# A nanobody against the helix and loop of a DUF2218 protein

A phenylalanine, set in a loop just past the end of a helix, is the most distinctive residue of this site. It belongs to the target, a DUF2218 domain-containing protein from Hyphomicrobiales, and the binder is a nanobody of 122 residues. Every structure and effect described here is computed from a model of the complex, and none is measured.

Target sequence: MPVSEARIQSEYAQRYVGQLCKHFQHKLPVEYRAGTPTATGHITFEFGSCDLVGEDEILTMRAVAETEDDLRRLEDVLARHLERFAFRDNPPIVWADAA

Starting nanobody: QVQLVESGGGSVQPGGSLRLSCVVSGYPIRILVGGWFRQVPGKGLEWVSGILSESGDKYYADSVKGRFTISQDNAKNTVYLQMNSLKPEDTAMYYCAALIEDLPTGPTRRYWGKGTQVTVSS

Numbering runs sequentially along each chain, without an antibody scheme. The target's helix supplies R80, E83, R84, F85 and A86, and its loop supplies F87, R88 and N90. At the start, binder residues V33, F37, A97, L99 and R110 surround F87, while the framework's F37 and W47 lie against R88. All swaps are in the binder, and each variant is made from and compared with the baseline, the best design so far.

## The hydrophobic contacts and their surroundings

The first variant is L52I+L99I. In CDR2, L52 rests on the target's F85, while L99 in CDR3 lies against E83, R84 and F87. The pair ranks far lower, and the model cannot place the nanobody with confidence. Isoleucine branches closer to the backbone than leucine, which may spoil a close fit, but neither swap can be singled out.

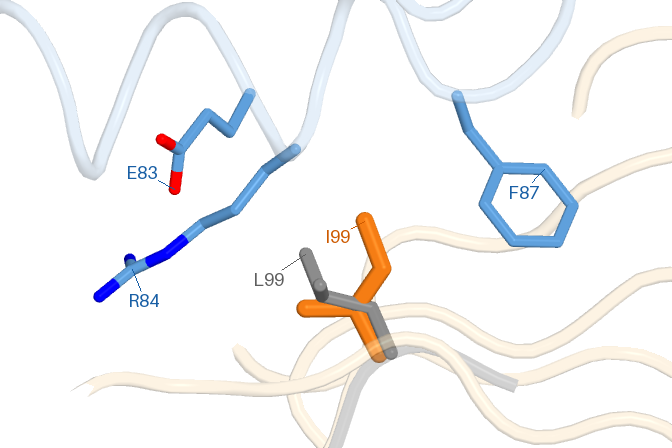
L99I beside target E83, R84 and F87, with the old side chain gray, the new one orange and target residues blue, as in the other close-ups. Throughout, dashed lines are the polar contacts of just the one model drawn; a bond that most other predictions lack is treated as absent in the text.

G34N adds a polar side chain to a CDR1 glycine that only grazes the target's F87. This variant ranks lower and has no dependable docking. Position 34 usually faces a nanobody's hydrophobic core, where an amide could struggle to find hydrogen-bond partners.

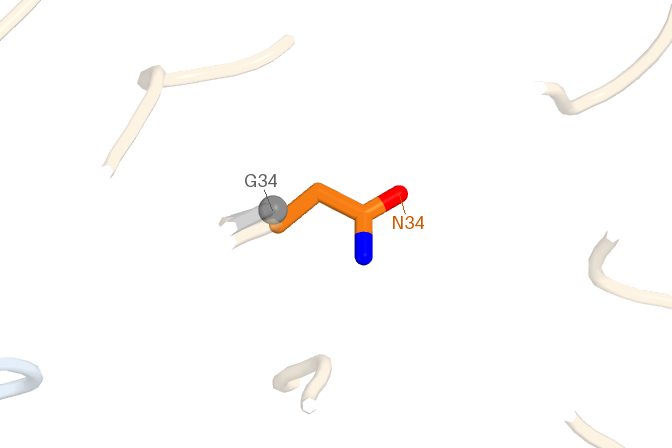
G34N, with no target residue near enough to draw.

In Y59S+P107T, the CDR2 tyrosine brushes the target's Q19, and the CDR3 proline has no lasting contact. The variant ranks higher and becomes the baseline. Neither new residue touches the target consistently, so the contacts do not explain the gain.

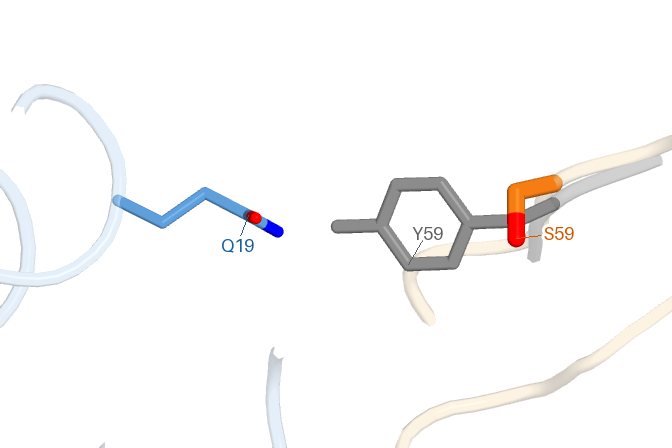
Y59S and the target's Q19.

G34P+G35H replaces adjacent glycines, both in faint contact with the target's F87. The ranking falls far below the baseline, and no reliable complex emerges. Proline may distort the strand, or histidine may crowd the space that receives the ring.

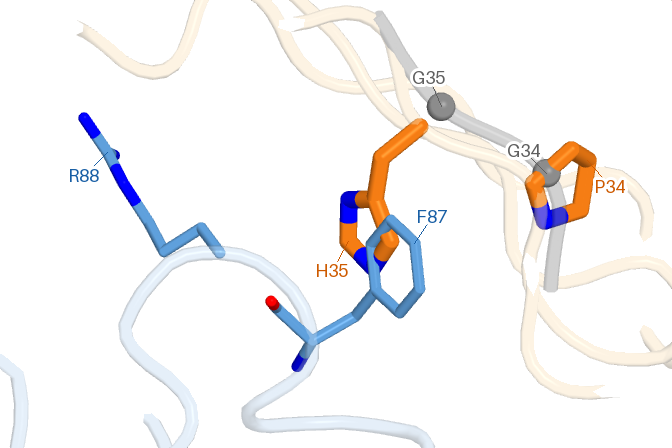
G34P and G35H, laid onto the earlier design's pose, with target F87 and R88.

## The flank facing R80 and R84

L32W+E54D alters both CDR1 and CDR2 near the target's R84, which L32 leans on and E54 holds in a salt bridge. It ranks far lower, with the binder's placement uncertain. Aspartate keeps the charge but shortens the reach, which might cost the bridge, although the tryptophan's share cannot be separated.

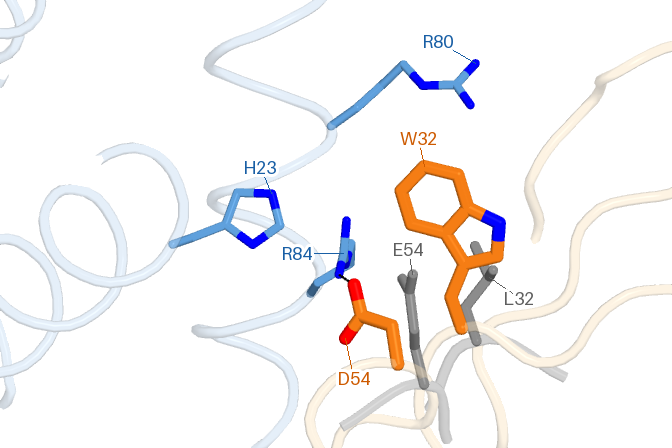
L32W and E54D with target H23, R80 and R84.

L32Y+A97T again changes the leucine against R84, along with the CDR3 alanine that meets the target's F87. This combination also ranks far lower and yields no trustworthy arrangement. Threonine may be too large or polar so close to the ring, though the tyrosine could contribute.

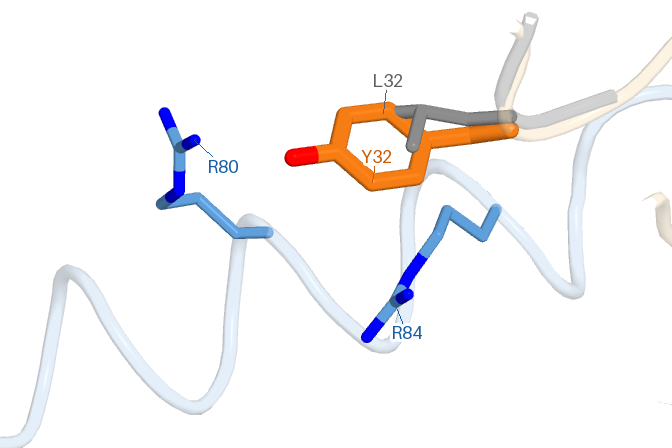
L32Y, laid onto the earlier design's pose, with target R80 and R84.

L52V+T108G shortens the leucine on the target's F85 and removes a CDR3 side chain that, in this baseline, just reaches R80 and E83. The result ranks far lower, without a settled binding mode. Valine may fall short of F85, and glycine may loosen the loop.

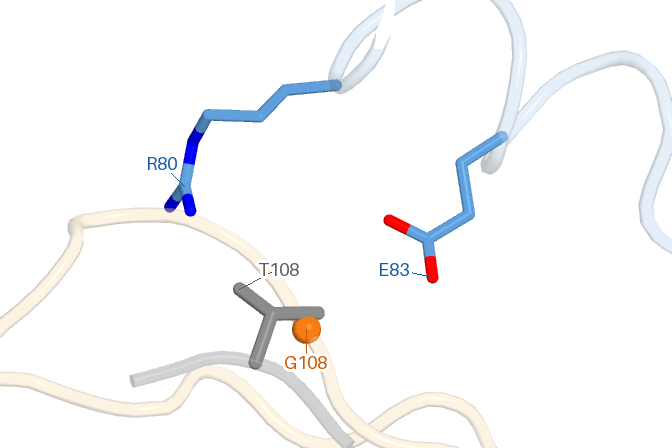
T108G, laid onto the earlier design's pose, with target R80 and E83.

G106D+R110I changes CDR3 at both ends of the site. The backbone of G106 hydrogen-bonds to the target's R80, while R110 lies against F87 and N90, bonding to the backbone of the former and also to the latter. Together the swaps rank far lower, and the docking becomes unreliable. Isoleucine cannot make arginine's side-chain hydrogen bonds, and aspartate, despite a charge that suits R80, may disturb a turn that relies on glycine.

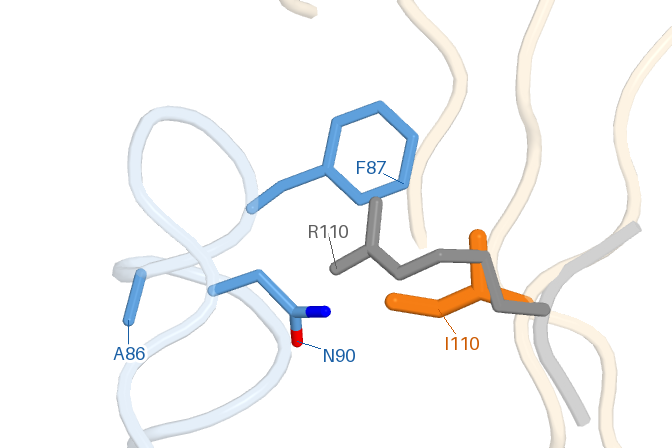
R110I with target A86, F87 and N90.

L32P puts proline in place of the leucine lying against the target's R84. It ranks lower. The proline only skims R84, suggesting that its short ring covers too little of the arginine's hydrocarbon stem, or that it constrains CDR1 unfavorably.

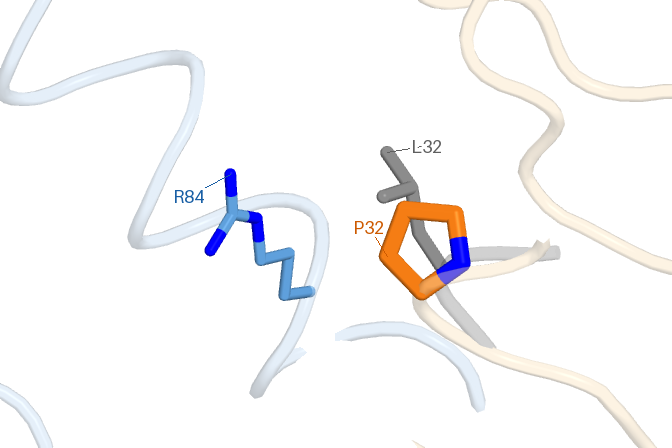
L32P and the target's R84.

T108Q lengthens the threonine that sits at the limit of contact with the target's R80 and E83. This variant ranks far higher and is carried forward. Q108 rests against R80 and hydrogen-bonds to its backbone and to E83, although L32 loses its close contact with R84. Glutamine's reach probably accounts for the gain, bringing an amide that can both donate and accept hydrogen bonds up to the helix.

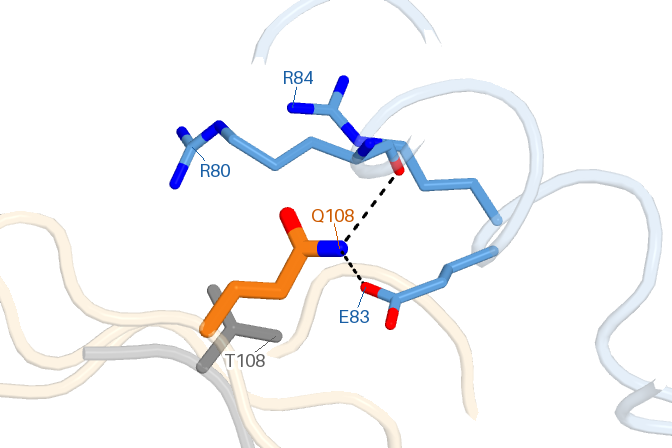
T108Q with target R80, E83 and R84.

## The residues around F87

A97G+A98D changes the alanine that presses on the target's F87 and its neighbor, which scarcely meets it. The variant ranks far lower, and the model finds no convincing placement. Losing a methyl group beside the ring could matter, as could adding a charge at a probably buried position.

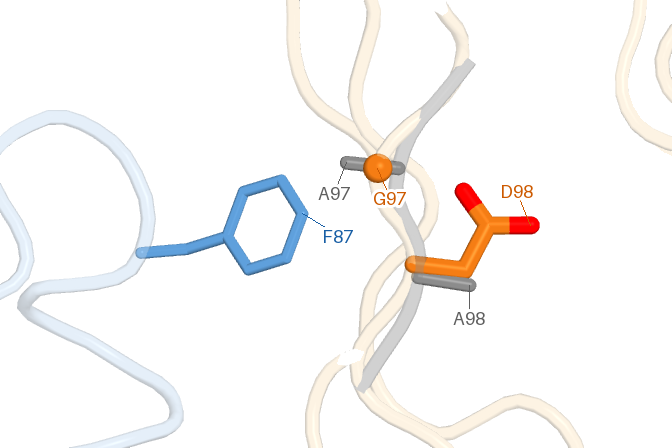
A97G and A98D, laid onto the earlier design's pose, with target F87.

G34I gives the glycine at the fringe of the target's F87 a hydrophobic side chain. It ranks about level with the baseline and is not kept. I34 remains marginal to F87, while L32 regains R84, R110 adds a hydrogen bond to N90, and A97 loses its contact with F87. Position 34 evidently has room, so polarity is a likelier explanation than size for the G34N result, though the baselines differ.

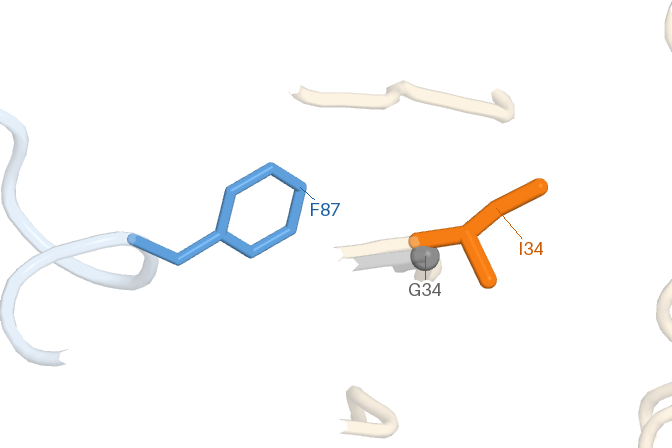
G34I and the target's F87.

R110L replaces the arginine that lies along the target's F87 and N90 and hydrogen-bonds to the F87 backbone. The swap ranks lower. Leucine still meets F87, but the hydrogen bond and the N90 contact disappear, and binder L99 also loses its hold on F87. Hydrophobic contact alone appears to replace only part of what arginine provides.

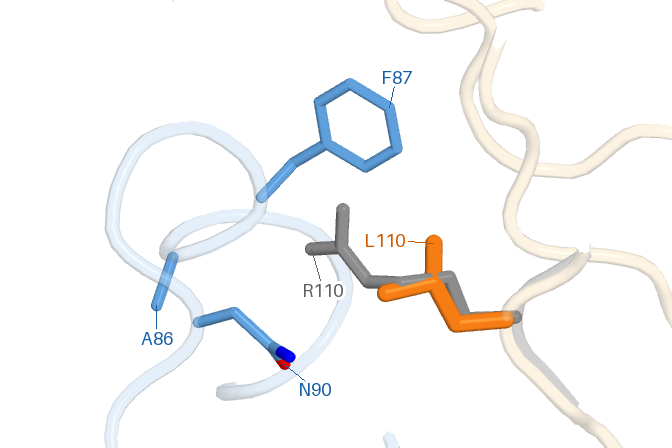
R110L with target A86, F87 and N90.

## Across the helix and loop

L52D+Q108T puts a charge in place of the leucine on the target's F85 and reverts the glutamine bonded to R80 and E83. It ranks far lower. D52 and binder E54 both form salt bridges with R84, but position 52 no longer covers F85, and T108 hardly reaches the helix. Given the effect of T108Q alone, the reversion could explain much of the drop, and the new salt bridges do not offset it.

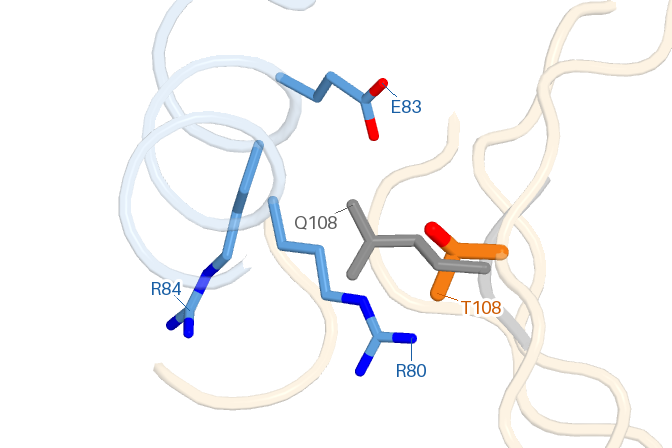
Q108T with target R80, E83 and R84.

L32W+L99I combines swaps seen earlier with other partners. Here L32 only grazes the target's R84, while L99 contacts E83, R84 and F87. The pair ranks higher and becomes the baseline. W32 lies against R84, I99 confines itself to F87, binder W47 gains contact with F87, and Q108 now also touches and hydrogen-bonds to R84.

A broad aromatic face suits arginine, and isoleucine may leave Q108 more room, but the credit belongs to the pair. Their earlier losses may have come from the partner swaps, L52I and E54D, or from a baseline that lacked Q108.

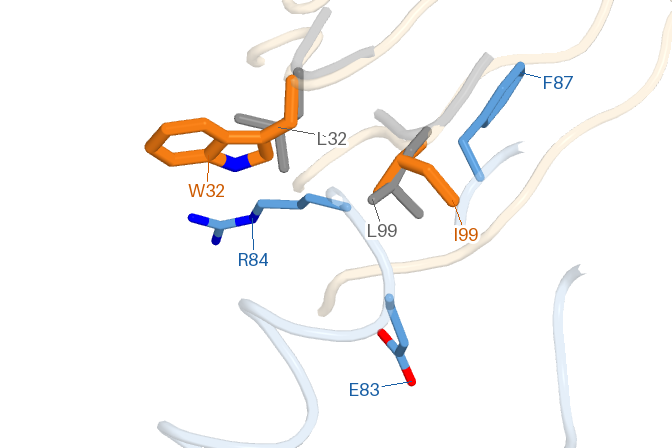
L32W and L99I with target E83, R84 and F87.

G106V+R110I replaces the glycine whose backbone bonds to the target's R80 and the arginine spanning F87 and N90. The design ranks far lower and cannot be docked with confidence. As with G106D+R110I, lost arginine hydrogen bonds and a strained turn are both plausible causes.

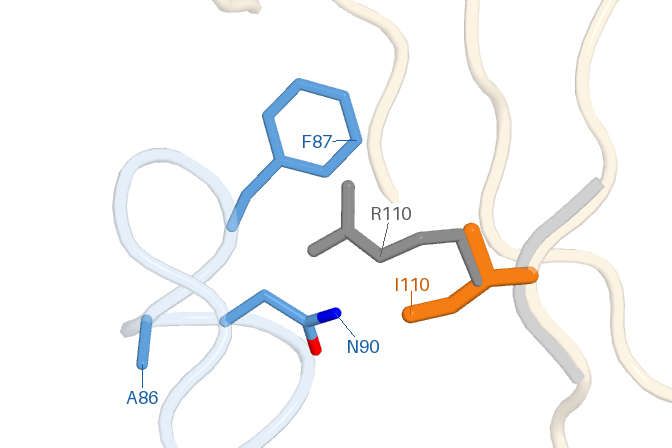
R110I, laid onto the earlier design's pose, with target A86, F87 and N90.

I99S makes the residue resting on the target's F87 small and polar. This single swap ranks far lower, leaving no well-defined complex. Serine probably leaves bare a part of the ring that either leucine or isoleucine can cover.

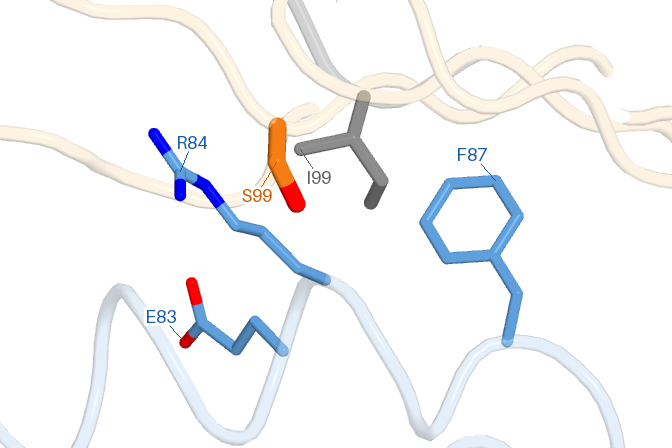
I99S with target E83, R84 and F87.

R109G removes a CDR3 side chain with no persistent target contact. The ranking is essentially unchanged, and the baseline stays. Glycine makes no steady contact either, so this side chain seems dispensable despite lying between Q108 and R110.

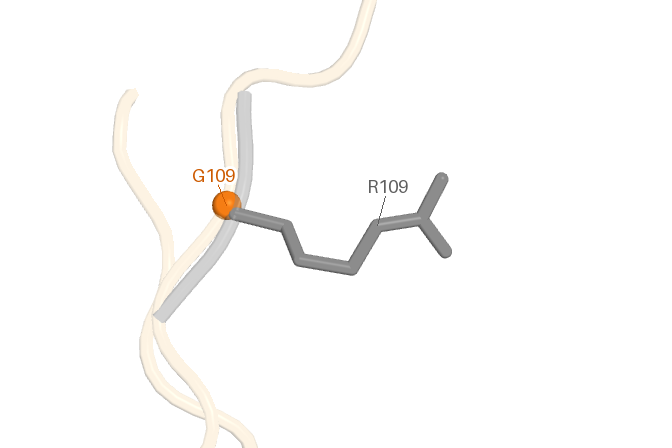
R109G, with no target residue near enough to draw.

## What the target wants

The best design carries L32W+Y59S+L99I+P107T+T108Q. It ranks far higher than the start, and its predicted interface is confident.

Final nanobody: QVQLVESGGGSVQPGGSLRLSCVVSGYPIRIWVGGWFRQVPGKGLEWVSGILSESGDKSYADSVKGRFTISQDNAKNTVYLQMNSLKPEDTAMYYCAAIIEDLPTGTQRRYWGKGTQVTVSS

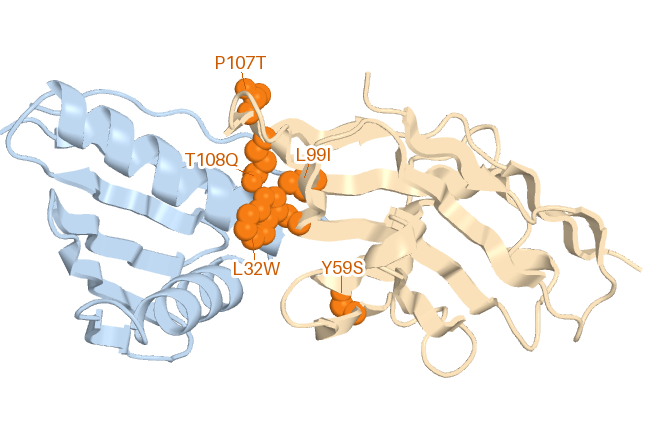
The whole final complex, with the target pale blue, the binder pale orange and side chains that differ from the start as orange spheres.

The predictions favor a largely hydrophobic enclosure for the target's F87, built from binder V33, F37, W47, A97 and I99, with F37 and W47 also meeting R88. Position 99 needs a sizable aliphatic side chain. Arginine is preferred at 110, where it both covers F87 and hydrogen-bonds to its backbone.

Along the target's helix, the clearest preference is for glutamine at binder position 108, long and polar enough to engage R80, E83 and R84. Binder E101 forms a salt bridge with R80, G106 bonds to it through the backbone, W32 covers R84, and L52 rests on F85.

The predictions disfavor serine at 99, leucine at 110, proline at 32 and asparagine at 34. Binder G35, L52, E54, A97, A98 and G106 are also best left alone, though the evidence there comes only from paired swaps.